# Designing a minibinder against a Rhodococcus SnoaL-like protein

The target is a SnoaL-like protein from Rhodococcus, or possibly one domain of it.

Target sequence: MTDTTNLEGTDVAAAIERYVRFWNSGDNELLIRDTWSDDVEYCAPVGVLGGPGALVDFRKQFGEHMRGYEFRLRGEPDVHHDRARVVWELITPDADPFATGTDILVMDDRGRVRGVTTFLDRAPDGVDPHAHH

Its binding site brings together a helix bearing Phe58, Gln61, Phe62 and His65, strands carrying Trp88, Phe98 and Leu120, and loops that include Val46, Met66, Asp94 and Asp125.

The starting binder is a helical miniprotein of 76 residues: SLFKRYKDYTPEEKRELRAALQKVYDKLKEKQEKKGEKEGKSPEEVLEEVRSMLYGLSYFSPPAVHEALMEMLEEQ

All structures and binding outcomes here come from computation, with nothing measured in a lab. Each design makes one mutation in the current lead, the best binder so far.

1. Q: Does lysine in place of Pro63 impair binding? A: Yes, predicted binding is severely impaired. This proline in the binder's third helix only grazes target Pro45 and Val46, yet with lysine the binder cannot be placed reliably. Proline's rigidity may help shape the turn into the helix.

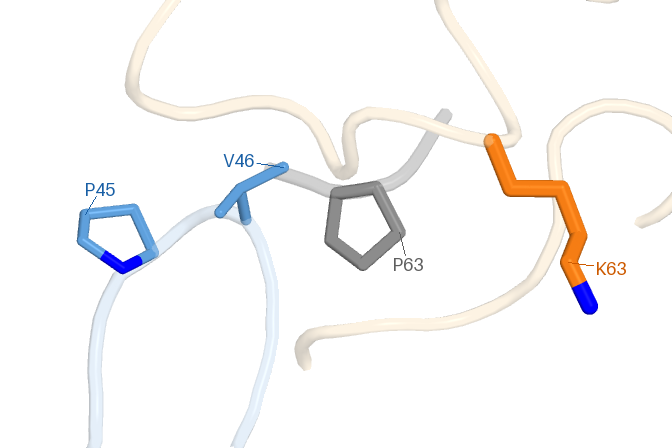
Lysine (orange) in place of Pro63 (gray), laid onto the earlier pose, with target Pro45 and Val46 in blue. In every panel, a dashed line is a polar contact in that particular model; a bond that most other predictions lack is treated as absent in the text.

2. Q: Is the binder better, worse or equivalent with phenylalanine in place of Gly56? A: Better, by prediction, and it becomes the current lead. Glycine, in the binder's second helix, hardly reaches target Met66. The pose shifts, and the new ring nestles among target Phe62, Met66, Leu90, Phe98, Ala99, Leu120 and Pro124, probably filling a vacant hydrophobic pocket.

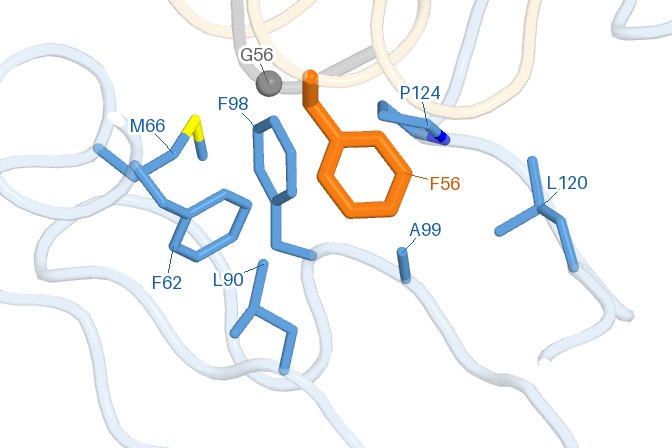
Phenylalanine in place of Gly56, with target Phe62, Met66, Phe98 and Leu120.

3. Q: How does leucine in place of Gln32 fare against the current lead? A: About equally in the model, so it is not kept. Glutamine, in the binder's first helix, just brushes target Asp125, and leucine finds no lasting partner.

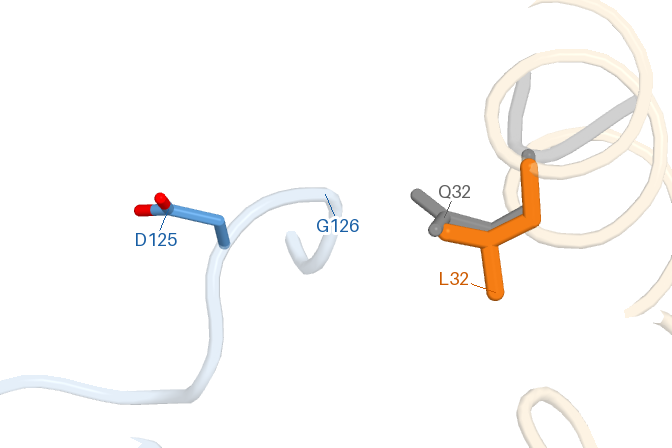
Leucine in place of Gln32, with target Asp125 and Gly126.

4. Q: Is the interaction likely to be reinforced by methionine in place of Ser58? A: No, it is predicted to weaken. Both side chains, on the second helix, only skim target Val46, so the contacts do not explain the decline.

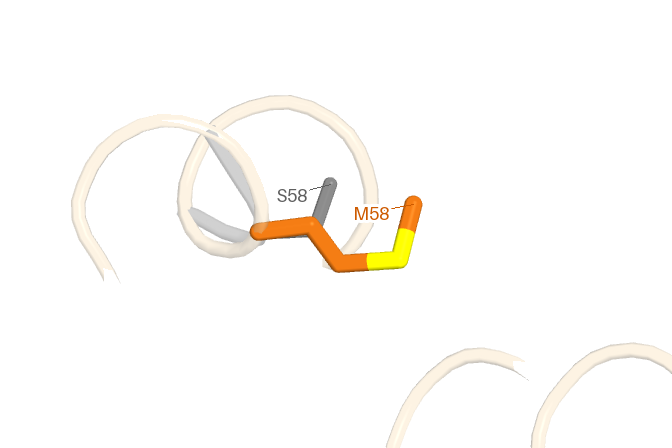
Methionine in place of Ser58, with no target residue near enough to draw.

5. Q: Does arginine in place of Glu49 impair binding? A: No, predicted binding improves, and the mutation is carried forward. Glutamate on the second helix sits against target Asp94, pairing two negative charges. Arginine makes only light contact with target Asp94, Ala95 and Asp125, so the benefit probably comes from a more suitable charge near this acidic patch. Binder Tyr55 and Tyr59 also gain hydrogen bonds.

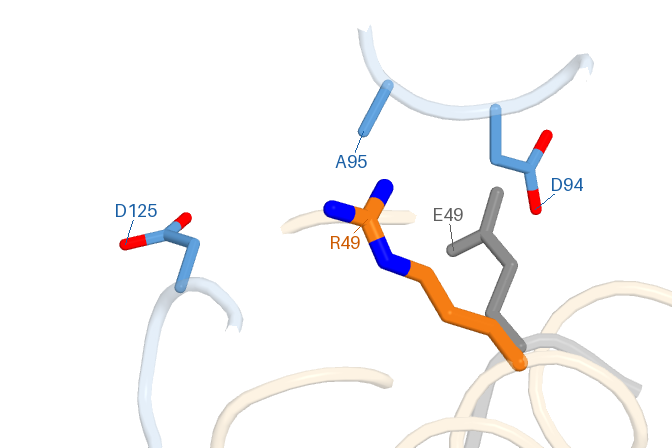
Arginine in place of Glu49, with target Asp94, Ala95 and Asp125.

6. Q: Is the binder better, worse or equivalent with glutamine in place of Phe56? A: Far worse, by prediction. The ring is surrounded by nonpolar target residues, including Phe62, Trp88 and Phe98, whereas the glutamine design has no dependable bound position. A polar amide is probably a poor fit for this oily pocket.

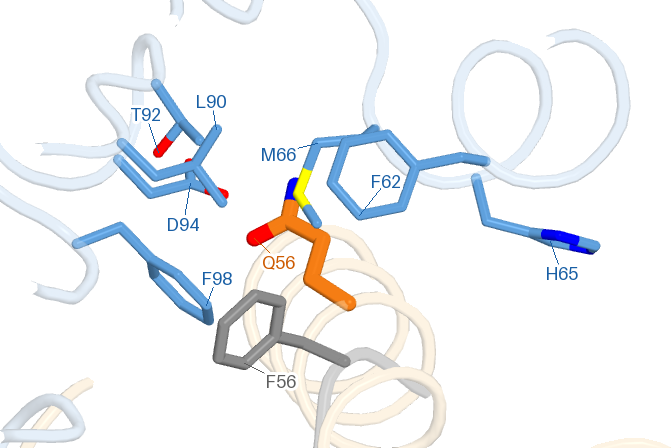
Glutamine in place of Phe56, with target Phe62, Met66, Leu90 and Phe98.

7. Q: How does arginine in place of Lys31 fare? A: About equally in the model, so lysine stays. Both rest against target Gly126 from the first helix. Arginine adds a salt bridge to target Asp125, perhaps offset by the lost hydrogen bond between binder Tyr55 and target His65.

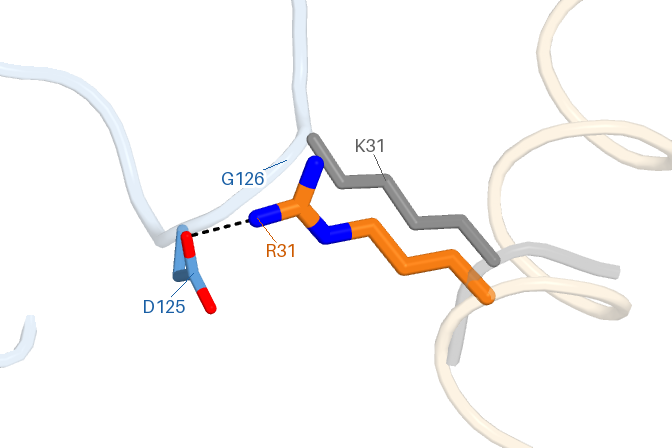
Arginine in place of Lys31, with target Asp125 and Gly126.

8. Q: Is methionine in place of Phe60 likely to reinforce the interaction? A: No, it is expected to undermine it. At the end of the second helix, phenylalanine presses against target Pro45, Trp88, Thr118, Phe119 and Leu120. Methionine retains only Pro45 and Leu120, suggesting that a flexible hydrophobic chain cannot stand in for a broad ring.

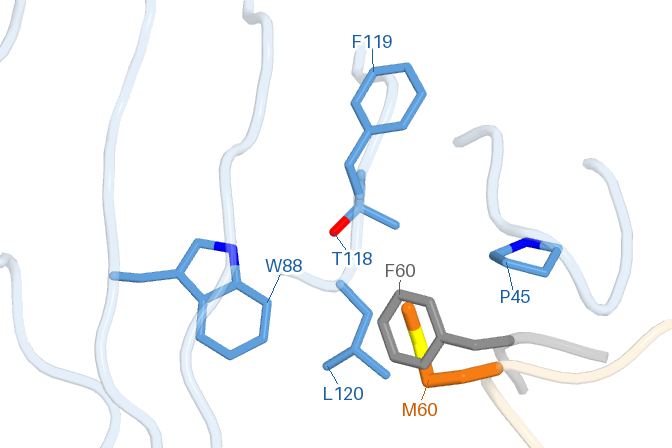
Methionine in place of Phe60, with target Pro45, Trp88 and Leu120.

9. Q: Does alanine in place of Phe60 impair binding? A: Yes, modelled binding is impaired. The ring's packing across the target's strands shrinks to glancing contact with target Pro45 and Leu120. A methyl group seems too small for the space.

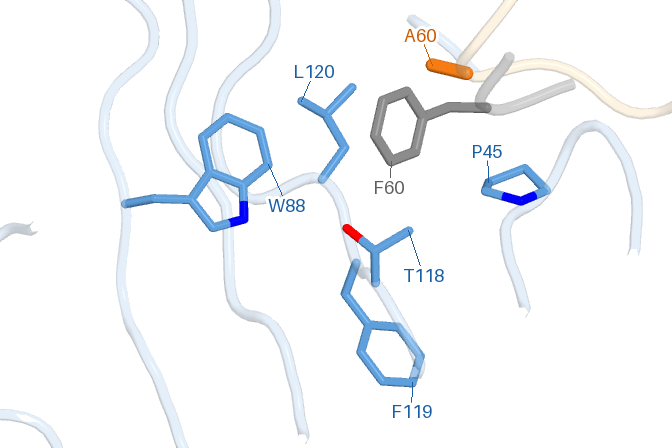
Alanine in place of Phe60, with target Pro45, Trp88 and Leu120.

10. Q: Is the binder better, worse or equivalent with phenylalanine in place of Lys35? A: Worse, by prediction. This first-helix lysine forms a salt bridge with target Asp125, while phenylalanine holds no stable contact. The lost bridge need not be the cause: a bulky nonpolar ring without a partner could itself be unfavorable.

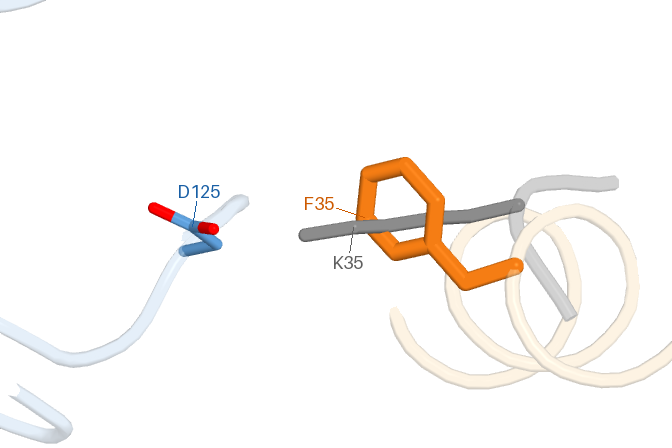
Phenylalanine in place of Lys35, with target Asp125.

11. Q: How does serine in place of Tyr55 fare? A: It fares worse in the model. From the second helix, tyrosine lies across target Phe62, His65 and Met66 and hydrogen-bonds to His65. Serine touches only the histidine, probably leaving too much of this surface uncovered.

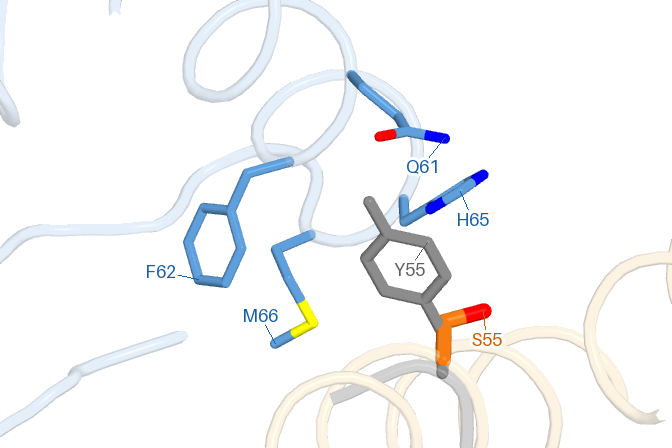
Serine in place of Tyr55, with target Phe62, His65 and Met66.

12. Q: Is threonine in place of Ser52 likely to reinforce the interaction? A: No, the prediction is little changed, and serine stays. Serine on the second helix meets target Met66, and threonine, larger by a methyl group, also reaches target Phe98. Contacts lost by binder Tyr55 and Phe56 may cancel that gain.

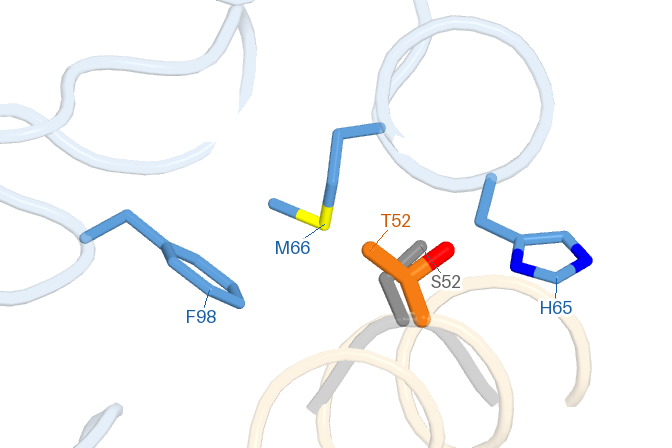
Threonine in place of Ser52, with target His65, Met66 and Phe98.

13. Q: Does isoleucine in place of Leu57 impair binding? A: No, predicted binding is left about intact, and the current lead stands. Leucine on the second helix leans on target Pro124 and Val127, while isoleucine keeps only Val127. Either hydrophobic shape appears adequate beside this loop.

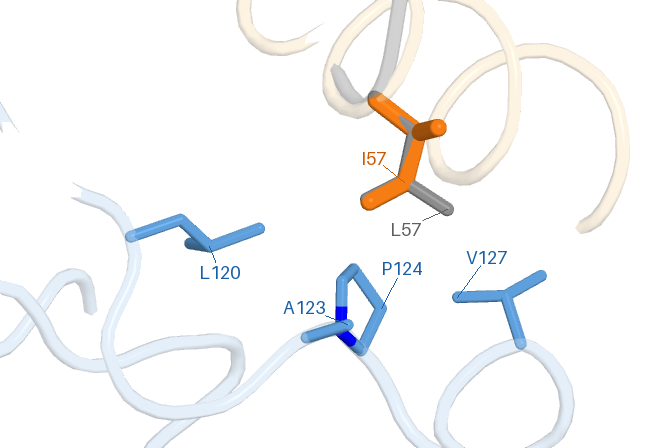
Isoleucine in place of Leu57, with target Pro124 and Val127.

14. Q: Is the binder better, worse or equivalent with tryptophan in place of Met53? A: Worse, by prediction. Both meet target Phe98 and Pro124, but with tryptophan, binder Ser52 loses target Met66, and binder Tyr55 loses target Phe62 and its hydrogen bond to target His65. The larger side chain may nudge these second-helix neighbors out of place.

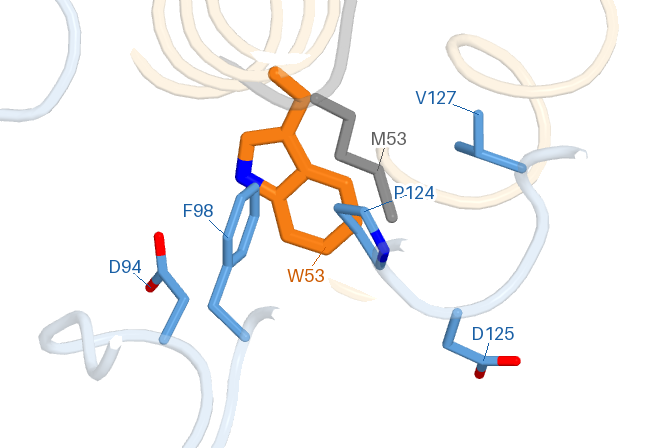
Tryptophan in place of Met53, with target Phe98 and Pro124.

15. Q: How does leucine in place of Tyr59 fare? A: It fares better in the model and becomes the current lead. Leucine preserves this second-helix position's backbone hydrogen bond to target Val46 and its contact with target Phe58, while trading packing against Val46 for target Phe62. Binder Tyr55 switches its hydrogen bond from target His65 to Gln61, and binder Met70 reaches His65. The smaller side chain may let the binder settle more snugly against the target's helix.

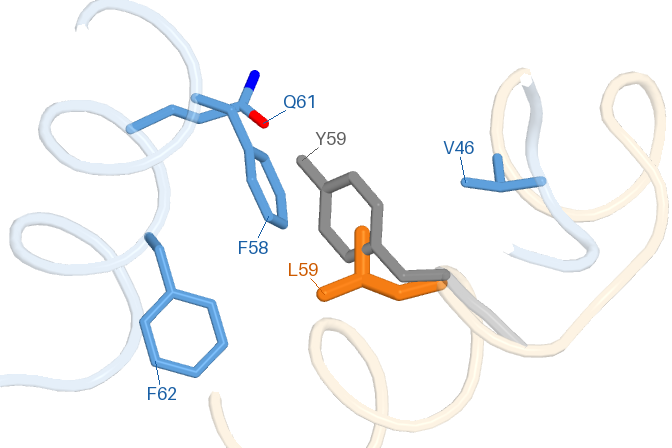
Leucine in place of Tyr59, with target Val46, Phe58, Gln61 and Phe62.

16. Q: Is arginine in place of Phe60 likely to reinforce the interaction? A: No, it is predicted to weaken it. Arginine keeps target Leu120 and reaches Pro129, but gives up target Pro45, Trp88, Thr118 and Phe119. A flexible, charged chain probably suits this largely nonpolar surface poorly.

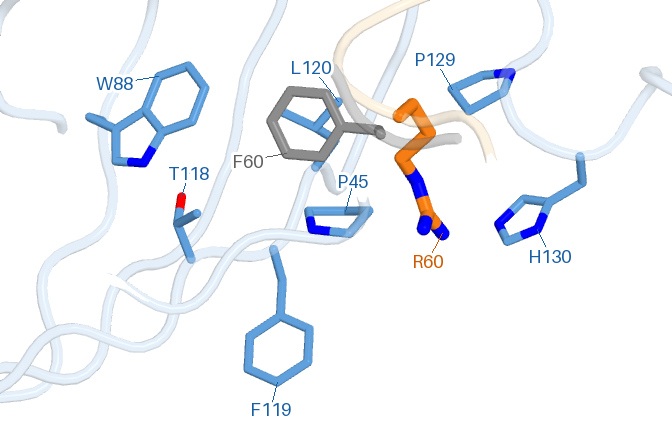
Arginine in place of Phe60, with target Pro45, Trp88, Leu120 and Pro129.

17. Q: Does glutamate in place of Lys35 impair binding? A: No, computed binding is about the same, and lysine stays. The salt bridge to target Asp125 disappears with nothing lasting in its place. That bridge therefore looks dispensable, and its loss is unlikely to explain the phenylalanine result in design 10.

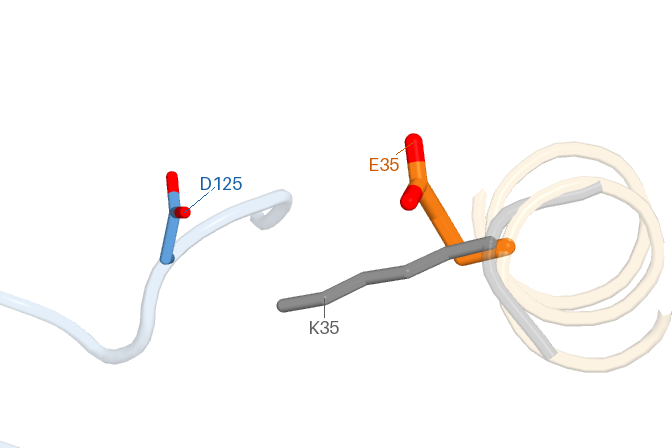
Glutamate in place of Lys35, with target Asp125.

18. Q: Is the binder better, worse or equivalent with glycine in place of Phe56? A: Far worse, by prediction. Restoring glycine empties the pocket around target Phe62, Leu90 and Phe98. Binder Leu57 and Phe60 also lose contacts, and binder Leu59 loses its backbone hydrogen bond, suggesting that the ring anchors this whole stretch of helix.

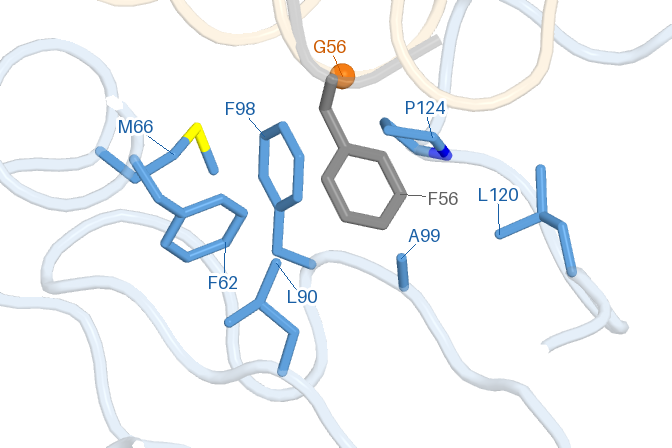
Glycine in place of Phe56, with target Phe62, Met66, Leu90 and Phe98.

19. Q: How does tyrosine in place of Phe60 fare? A: About equally in the model, so phenylalanine stays. Tyrosine retains target Pro45, Thr118, Phe119 and Leu120, loses Trp88 and adds a hydrogen bond to Thr118. Set beside methionine, alanine and arginine, this points to the aromatic ring as the important feature.

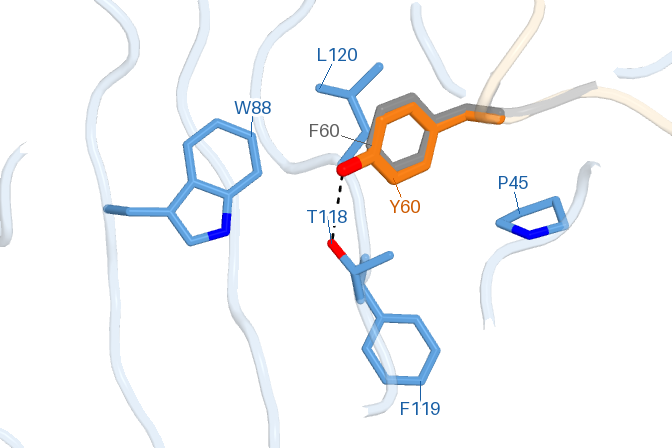
Tyrosine in place of Phe60, with target Pro45, Trp88, Thr118 and Leu120.

The best binder overall is design 15, which combines phenylalanine in place of Gly56, arginine in place of Glu49 and leucine in place of Tyr59. Its predicted binding is far better than the starting binder's, and its interface is modelled with confidence.

Final sequence: SLFKRYKDYTPEEKRELRAALQKVYDKLKEKQEKKGEKEGKSPEEVLERVRSMLYFLSLFSPPAVHEALMEMLEEQ

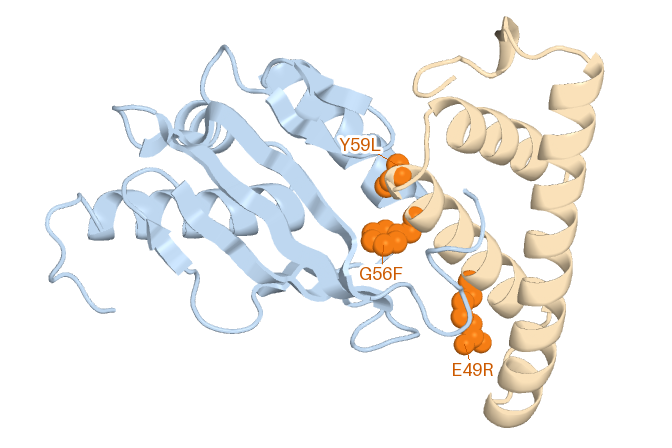
The final complex, with the target pale blue, the binder pale orange and side chains that differ from the start as orange spheres.

So what does this target want? The predictions favor a binder whose second helix carries the interface. Binder position 56 needs a large nonpolar group such as phenylalanine for the pocket, and position 60 needs an aromatic ring, phenylalanine or tyrosine, against the target's strands. Facing the target's helix, tyrosine is favored over serine at binder position 55, and leucine over tyrosine at 59. Arginine is preferred to glutamate at 49, where it forms a salt bridge with target Asp94 in the final model.

The predictions argue against glycine or glutamine at binder position 56, losing the ring at 60, tryptophan at 53, methionine at 58 and phenylalanine at 35. They also favor keeping binder Pro63, despite its slight contact with the target. Adding or removing a salt bridge to target Asp125 appears to matter little compared with filling the hydrophobic center of the site.